The target is a DUF19 domain-containing protein from Panagrolaimomorpha.

Target sequence: MQQYLIFLYLYIYLQFYYPIIGLTNTLVDNDTFSTSCSQMSENVISRCMEPILKYSSNVQKSSPKNAKWTLQSGHAFKELCLLYKEFEMCTSLITCQSLSKLGIEASYQYMCGEGYPIFEKYSKCFSEVETENTYLECKNNASNDMEVILEWRQKDQQRYFSELCNIMENYLECCKPNVVKKCGKEAWKLVSKITTDSLKVTMPNCNVKKALFI

Starting binder: RPNRSLIRAIREALDRILDRFRDRDRDRDRDGDLDPSAVSRALKSFSFFAFRIVIFLIVLYYRLLAR

In silico complex, binder last:
Amino acid sequence: MQQYLIFLYLYIYLQFYYPIIGLTNTLVDNDTFSTSCSQMSENVISRCMEPILKYSSNVQKSSPKNAKWTLQSGHAFKELCLLYKEFEMCTSLITCQSLSKLGIEASYQYMCGEGYPIFEKYSKCFSEVETENTYLECKNNASNDMEVILEWRQKDQQRYFSELCNIMENYLECCKPNVVKKCGKEAWKLVSKITTDSLKVTMPNCNVKKALFI
Amino acid sequence: RPNRSLIRAIREALDRILDRFRDRDRDRDRDGDLDPSAVSRALKSFSFFAFRIVIFLIVLYYRLLAR
Repeated sequence: MQQYLIFLYLYIYLQFYYPIIGLTNTLVDNDTFSTSCSQMSENVISRCMEPILKYSSNVQKSSPKNAKWTLQSGHAFKELCLLYKEFEMCTSLITCQSLSKLGIEASYQYMCGEGYPIFEKYSKCFSEVETENTYLECKNNASNDMEVILEWRQKDQQRYFSELCNIMENYLECCKPNVVKKCGKEAWKLVSKITTDSLKVTMPNCNVKKALFI
Repeated sequence: RPNRSLIRAIREALDRILDRFRDRDRDRDRDGDLDPSAVSRALKSFSFFAFRIVIFLIVLYYRLLAR
């Protein structure tokens, strides 16, 4: 509707913040700044994403209060991977770096491709880990920390993303012994791959290598 | 609308995920932002893989808003 005006406004707004961030000399890997998509390409990607987002929302609404069962069930995950394959075909001619396209790929590409047999092999073990008190403590701590930083995210945007990175690192470090002990190193390698892929898109300056080490 | 429609789609998915975990008496989302208590309750209820996907969506949402 007013996409050109909002895009121009965001462009001008970001010009003020990007020079300041650059002057503070965070030598960020600027993949999103060096390559951009046209509005037509972004419109195509948005249209291609819709089936995945609609299915994910519908599964959440129709499931019982235990949403974790729904997302980890073999049927729901298979359906999401079929929809992801349709997304790949729908966007196959788009080669520019779109944050939206990269975000969907980071969420699904490995899990629905090379990682799919590994996920199927260990899915029951992951379900067992989810019921362990040691894991539940890790999740609860990360969830409480997320609540705290969301309450003051606007006071310091750079510190906010740094705190998000700390939460993810602490969560992974907390989970690692239980997952490795119960499911093995191959299962943790799957977690490591999808975590690394996701962070390259969402928080490219977030380094969790220490937490991912076995 | 490319970025605005994506931001709206991600926020709508987050809102649907969070709707079950809202406390009507403690809704702090007066400026249209995510409710921190609802996010915390949702994260506590999700499975191992869904937990990280929800955090990923929240981070992506705020990353897109910051652009």

All structures and effects described here are computed predictions, not experimental measurements.

## Step 1: Phe46Ala

Problem: The starting binder is the first baseline. What happens with Phe46Ala, in the loop between its second and third helices?

Solution: Predicted binding is greatly reduced. Phe46 rests against target Gln60, and its backbone hydrogen-bonds to target Lys139. Alanine could make the same backbone bond, yet the variant cannot be placed reliably on the target, suggesting that the large side chain helps position the loop.

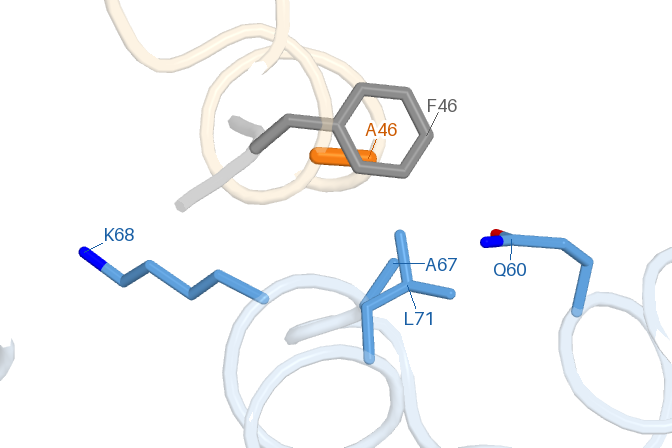
Phe46Ala on the baseline pose, with the old side chain gray, the new one orange and target Gln60, Ala67, Lys68 and Leu71 blue. The close-ups each come from a single predicted structure, whose polar contacts are dashed; the discussion ignores those that don't recur across predictions.

## Step 2: Phe48Tyr

Problem: Phe48Tyr adds a hydroxyl at the start of the binder's third helix. What does it do?

Solution: The variant is predicted to bind far worse, and its placement is uncertain. Phe48 sits in a largely hydrophobic pocket that includes target Phe126, Tyr135, Tyr171 and Val191. The hydroxyl may lack room there, or be buried without a hydrogen-bond partner.

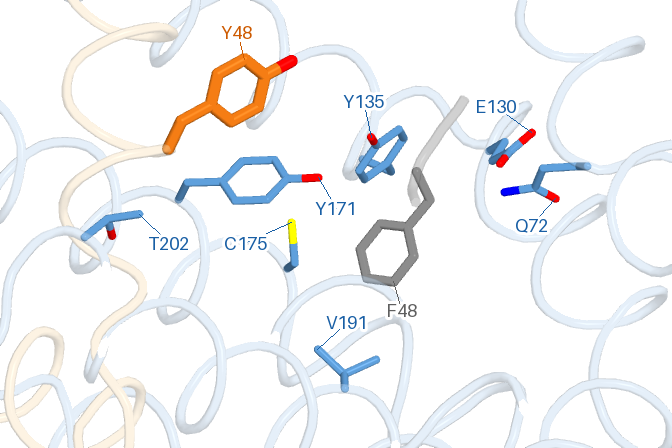
Phe48Tyr on the baseline pose, near target Glu130, Tyr135, Tyr171 and Val191.

## Step 3: Ser37Lys, Ala50Gly, Val59Ala

Problem: How does the binder fare with Ser37Lys in its second helix, plus Ala50Gly and Val59Ala in its third?

Solution: Predicted binding is greatly improved, and this becomes the baseline. Lys37 turns a hydrogen bond with target Glu147 into a salt bridge. Gly50 gives up target Leu71, while Ala59 keeps target Met203 but leaves Leu164 and Thr202. The binder shifts, bringing its Phe56 against target Met168 and Leu199. Both charge pairing and the new seating may help, but no replacement can be credited alone.

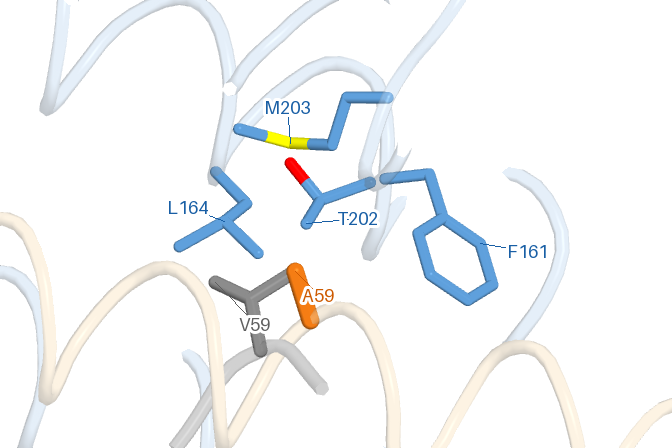
Val59Ala beside target Phe161, Leu164, Thr202 and Met203.

## Step 4: Phe51Leu

Problem: Phe51Leu swaps a ring for a branched chain in the binder's third helix. What follows?

Solution: This design is predicted to bind much worse. Leucine still meets target Lys139 and Tyr171 but misses Ala142. The binder moves, and its Phe48 loses target Phe126 and Val179, so the ring at 51 probably helps seat its neighbor too.

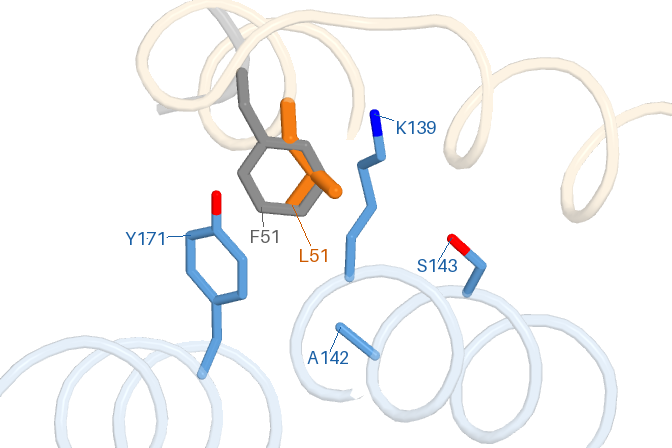
Phe51Leu among target Lys139, Ala142, Ser143 and Tyr171.

## Step 5: Phe21Leu, Ile55Leu, Phe56Trp

Problem: What comes of combining Phe21Leu in the binder's first helix with Ile55Leu and Phe56Trp in its third?

Solution: Predicted binding is sharply reduced. Phe56 lies among target Met168, Ser198, Leu199, Thr202 and Met203, whereas tryptophan keeps only Thr202 as the binder shifts. Leu55 adds target Met168, and Leu21 loses a faint contact with target Gln60. Tryptophan may be too bulky for its site, though its effect is not isolated.

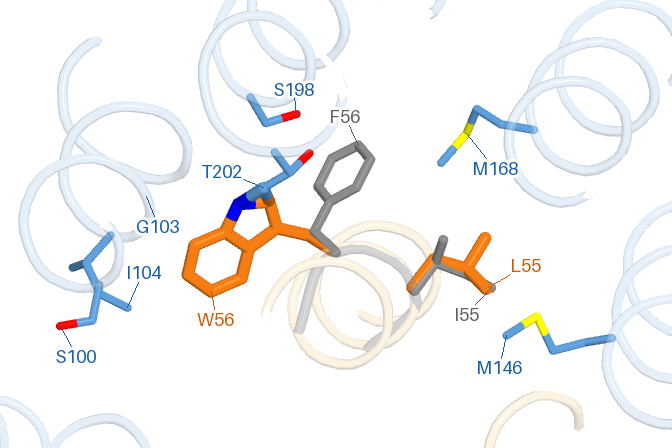
Phe56Trp and Ile55Leu with target Met146, Met168, Ser198 and Thr202.

## Step 6: Ile55Gly

Problem: How does the binder respond to Ile55Gly, midway along its third helix?

Solution: It is predicted to bind far worse. Isoleucine leans on target Met146, while glycine makes no lasting contact. The binder moves, also separating its Leu6 from target Ser100. Glycine probably both leaves a hydrophobic gap and loosens the helix.

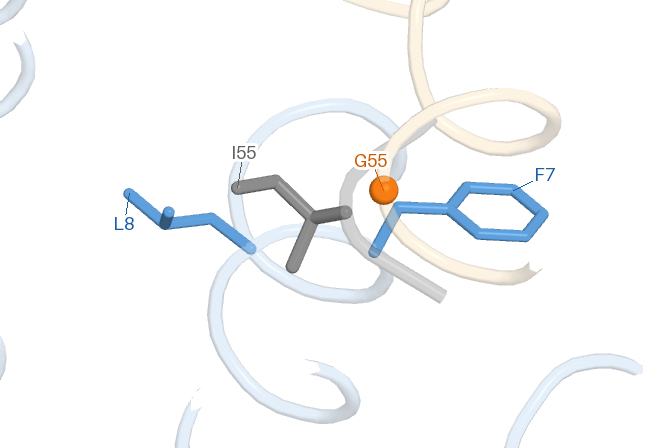
Ile55Gly, with the old binder laid onto the new pose, near target Phe7 and Leu8.

## Step 7: Arg16Trp, Ile17Tyr, Arg63Gln

Problem: Arg16Trp and Ile17Tyr put rings on the binder's first helix, and Arg63Gln removes a charge from its third. What is the net effect?

Solution: Predicted binding is reduced. Trp16 makes a backbone hydrogen bond with target Ser57 and Tyr17 meets target Ser56, where the old residues only graze the surface. Gln63 keeps target Phe161 and moves its hydrogen bond from the backbone of target Val201 to that of Thr202, but loses Pro204. Binder Leu64 also leaves target Leu99. These losses may outweigh the first helix's gains.

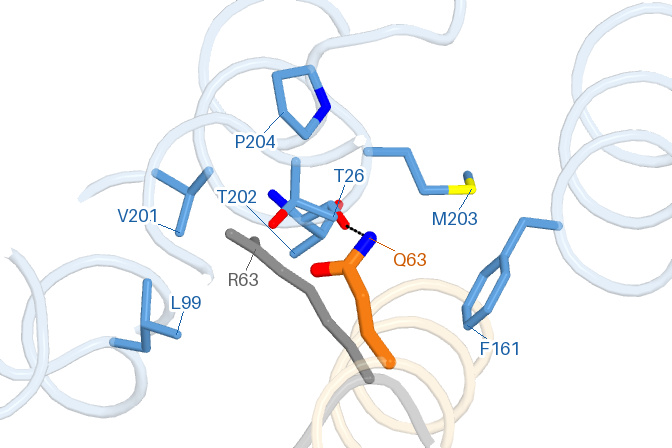
Arg63Gln near target Phe161, Val201, Thr202 and Pro204.

## Step 8: Arg63Ile

Problem: What does Arg63Ile do alone, near the end of the binder's third helix?

Solution: The result is a large reduction in predicted binding. Isoleucine retains target Phe161 but loses Pro204 and the hydrogen bond to the backbone of Val201. The binder shifts, and its distant Phe49 loses target Met111 and Val191. Arginine's reach and polar tip seem to anchor this end.

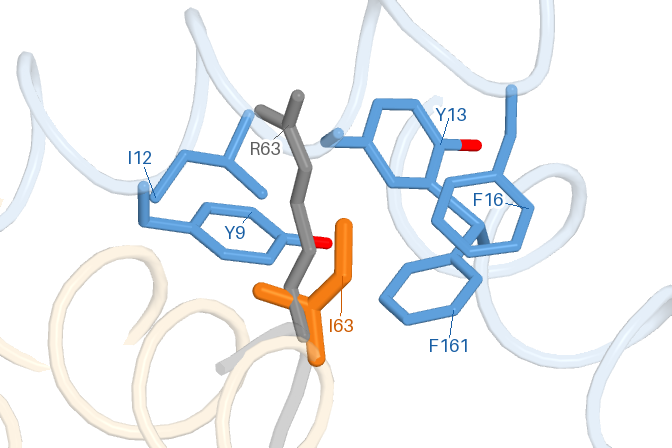
Arg63Ile, with the old binder laid onto the new pose, near target Tyr9, Ile12, Tyr13, Phe16 and Phe161.

## Step 9: Pro36Ser, Phe46His, Phe56Val

Problem: The binder takes Pro36Ser in its second helix, Phe46His in the following loop and Phe56Val in its third helix. How does it compare?

Solution: It is predicted to bind worse. Ser36 adds a hydrogen bond to target Glu151, but neighboring binder Lys37 loses its salt bridge. His46 keeps target Gln60 and Lys139 but not Trp69, and Val56 reaches only target Thr202. Thinner packing by the smaller side chains is a plausible cause.

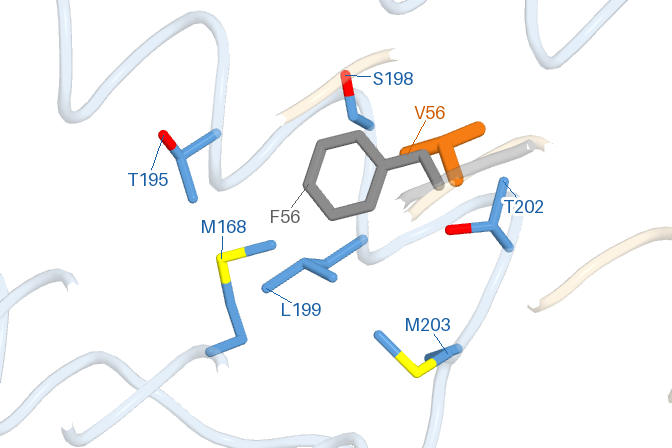
Phe56Val among target Met168, Ser198, Leu199, Thr202 and Met203.

## Step 10: Ser5Asn, Leu43Phe, Arg52Glu

Problem: What happens with Ser5Asn, Leu43Phe and Arg52Glu, one in each binder helix?

Solution: Predicted binding is greatly reduced. Asn5 loses serine's hydrogen bond to target Asn43, while binder Phe43 keeps leucine's partners. Glu52 trades target Ile194 and Ser198 for Met168 and Thr195 as the binder moves. A carboxylate may be costly in these fairly hydrophobic surroundings, although the other replacements could contribute.

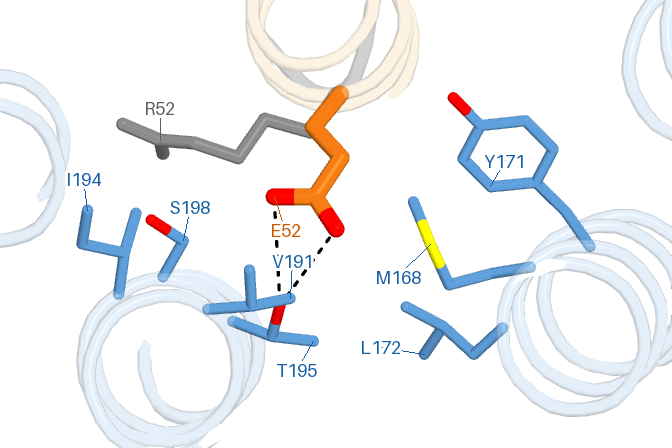
Arg52Glu near target Met168, Ile194, Thr195 and Ser198.

## Step 11: Phe21Tyr

Problem: Phe21Tyr adds a hydroxyl on the binder's first helix. What does it do?

Solution: Predicted binding is essentially unchanged, and the baseline stays. Either ring only brushes target Gln60, so the hydroxyl probably has room here at the edge of the interface.

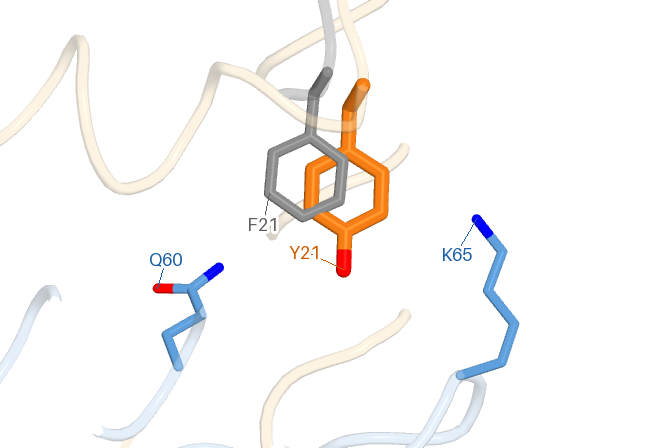
Phe21Tyr beside target Gln60 and Lys65.

## Step 12: Asp33Lys, Leu43His, Phe46Tyr

Problem: Leu43His lies in the binder's second helix, with Asp33Lys and Phe46Tyr in the flanking loops. How do they fare together?

Solution: The variant is predicted to bind far worse, with no dependable placement. In the baseline, Asp33 forms a salt bridge with target Arg153, Leu43 lies against target Ser143 and Met146, and Phe46 meets target Gln60 and Trp69. Charge repulsion from lysine or the added polarity of either ring could be responsible.

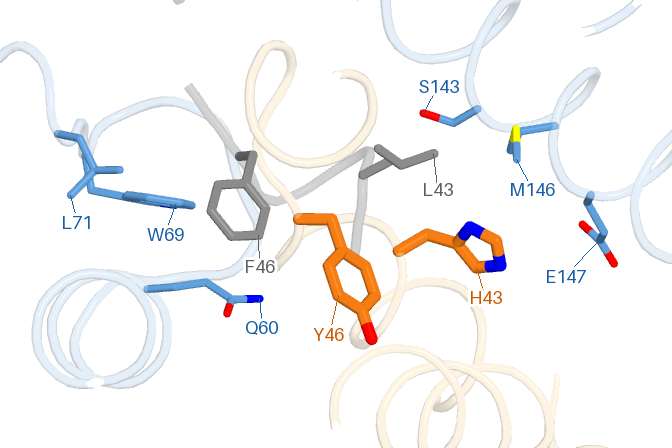
Leu43His and Phe46Tyr on the baseline pose, near target Gln60, Trp69, Ser143 and Met146.

## Step 13: Ile55Phe

Problem: How does the binder respond to Ile55Phe in its third helix?

Solution: It is predicted to bind better, and the replacement joins the baseline. Isoleucine rests on target Met146, whereas phenylalanine also reaches Leu164, Ile167 and Met168. Binder Leu6 gains packing too, although binder Arg52 loses its hydrogen bond to target Ser198. The ring appears to fill a hydrophobic hollow that isoleucine only partly occupies and glycine leaves empty.

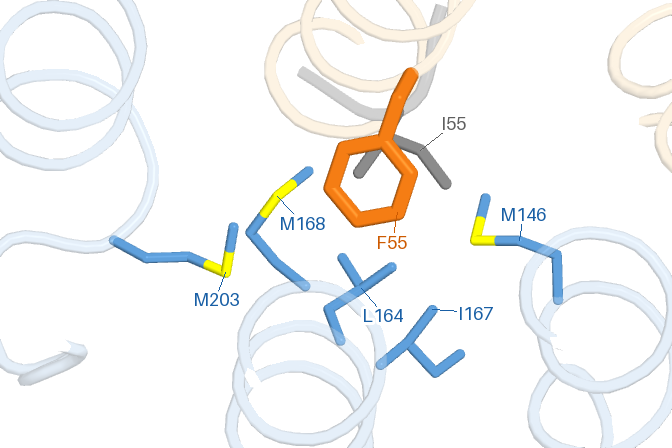
Ile55Phe among target Met146, Leu164, Ile167 and Met168.

## Step 14: Leu6Ala, Ile17Phe, Lys44Arg

Problem: What results from Leu6Ala and Ile17Phe in the binder's first helix, with Lys44Arg in its second?

Solution: Predicted binding stays about the same, so none is kept. Ala6 gives up leucine's packing, including target Ile45 and Met49, and makes a backbone hydrogen bond with target Ser46. Phe17 spreads from target Ser57 to Ser56 and Gln60 as well. Arg44 preserves lysine's contacts, including the hydrogen bond to target Asn144. Gains and losses may cancel.

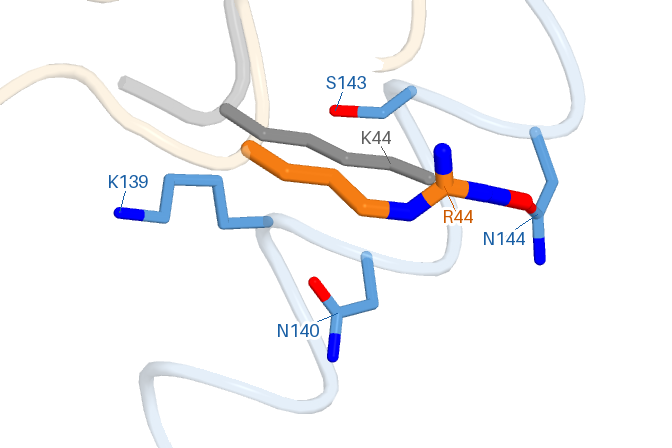
Lys44Arg beside target Lys139, Asn140, Ser143 and Asn144.

## Step 15: Arg1Ser, Leu6Ala, Phe46Ala

Problem: What if Leu6Ala comes instead with Arg1Ser at the binder's tip and Phe46Ala in its loop?

Solution: Predicted binding is sharply reduced, and no reliable complex emerges. Binder Arg1 has no lasting target contact, and Leu6Ala is tolerated in step 14. Suspicion therefore falls on removing the Phe46 ring from target Gln60 and Trp69.

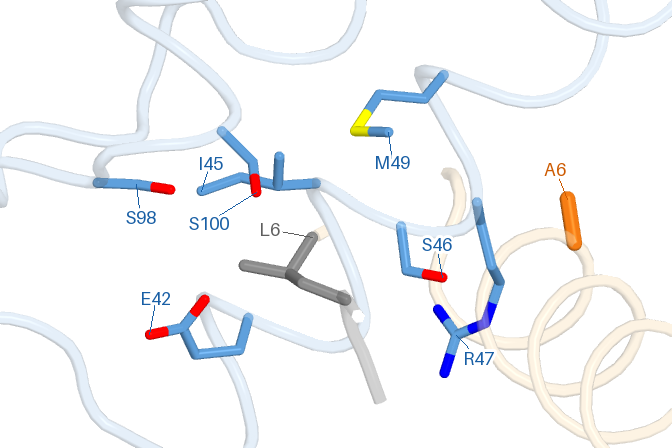
Leu6Ala on the baseline pose, near target Glu42, Ile45, Ser46 and Met49.

## Step 16: Phe46Ala

Problem: What does Phe46Ala do alone, now that the binder carries the replacements from steps 3 and 13?

Solution: Again the variant is predicted to bind far worse, and its position is unresolved. Removing the ring that meets target Gln60 and Trp69 is enough to account for step 15, and the gains elsewhere do not compensate.

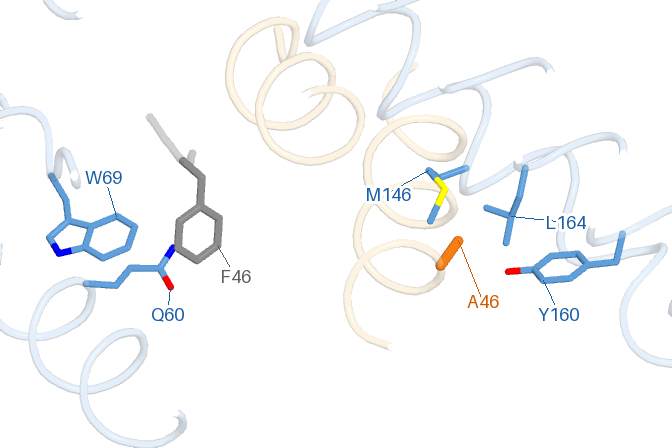
Phe46Ala on the baseline pose, with target Gln60, Trp69 and Met146.

## Step 17: Arg1Ser, Ser5Gly, Leu65Lys

Problem: Arg1Ser, Ser5Gly and Leu65Lys alter both ends of the binder. What is their effect?

Solution: They leave predicted binding about unchanged and are not kept. Ser1 skims target Gln39, Gly5 loses the hydrogen bond to target Asn43, and Lys65 brings a like charge near target Arg153, which leucine scarcely contacts. These outlying positions seem to contribute little.

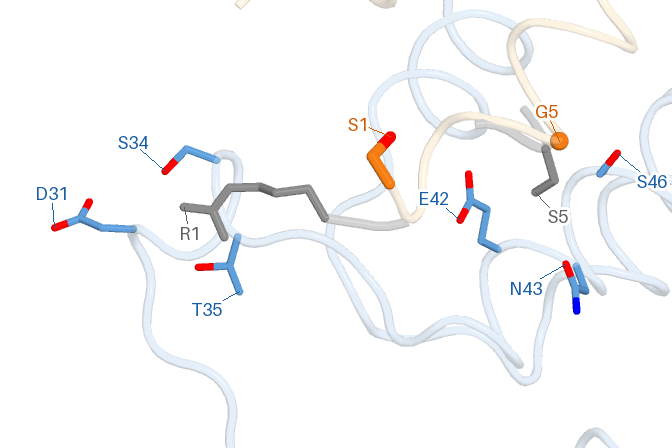
Ser5Gly and Arg1Ser near target Asp31, Glu42, Asn43 and Ser46.

## Step 18: Ala59Val

Problem: Ala59Val restores a starting residue in the binder's third helix. What happens?

Solution: Predicted binding is effectively unchanged, and alanine stays. Valine adds target Leu164 and Met203 to alanine's contact with Thr202, but binder Phe55 loses target Ile167 and binder Phe56 loses target Met203. These neighbors may compete for the same space.

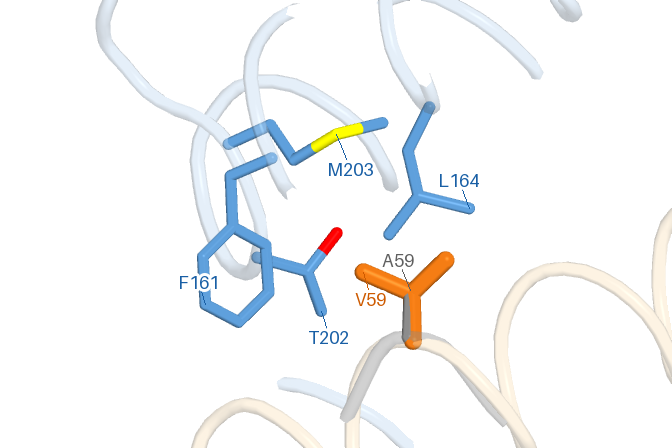
Ala59Val beside target Phe161, Leu164, Thr202 and Met203.

## What the target wants

The best design comes from step 13. It carries Ser37Lys, Ala50Gly, Ile55Phe and Val59Ala, and is predicted to bind far better than the start.

Final binder: RPNRSLIRAIREALDRILDRFRDRDRDRDRDGDLDPKAVSRALKSFSFFGFRIVFFLIALYYRLLAR

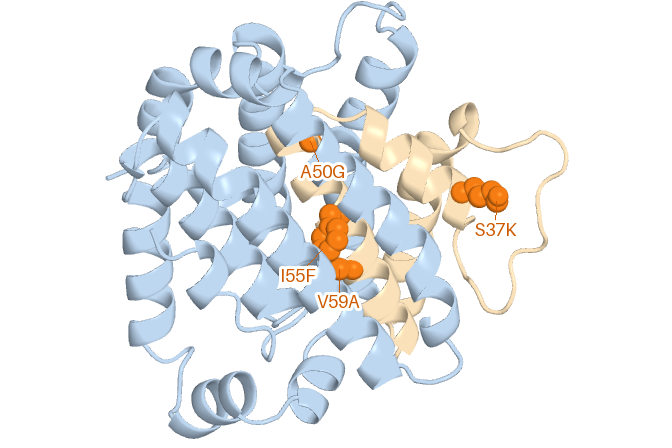
The final complex, with the target pale blue, the binder pale orange and side chains that differ from the start as orange spheres.

The predictions favor a run of phenylalanines on the binder's third helix and the loop before it. Phe46 covers target Gln60 and Trp69, Phe48 and Phe49 gather around target Phe126 and Val191, and Phe51 meets target Ala142 and Tyr171. Phe55 and Phe56 fill the hydrophobic surface around target Met168.

Around this core, they favor a long hydrogen-bond donor at binder position 63. Salt bridges from binder Asp33 to target Arg153 and from binder Lys37 to target Glu147 also look useful, though they, like Phe56, are changed only in combinations. Binder position 59 accepts alanine or valine, position 21 accepts tyrosine, and the chain's tips appear tolerant.

The predictions disfavor alanine at binder position 46, tyrosine at 48, leucine at 51, glycine at 55 and isoleucine at 63. With less certainty, they also argue against resizing the side chain at 56 or reversing the charge at 33 or 52.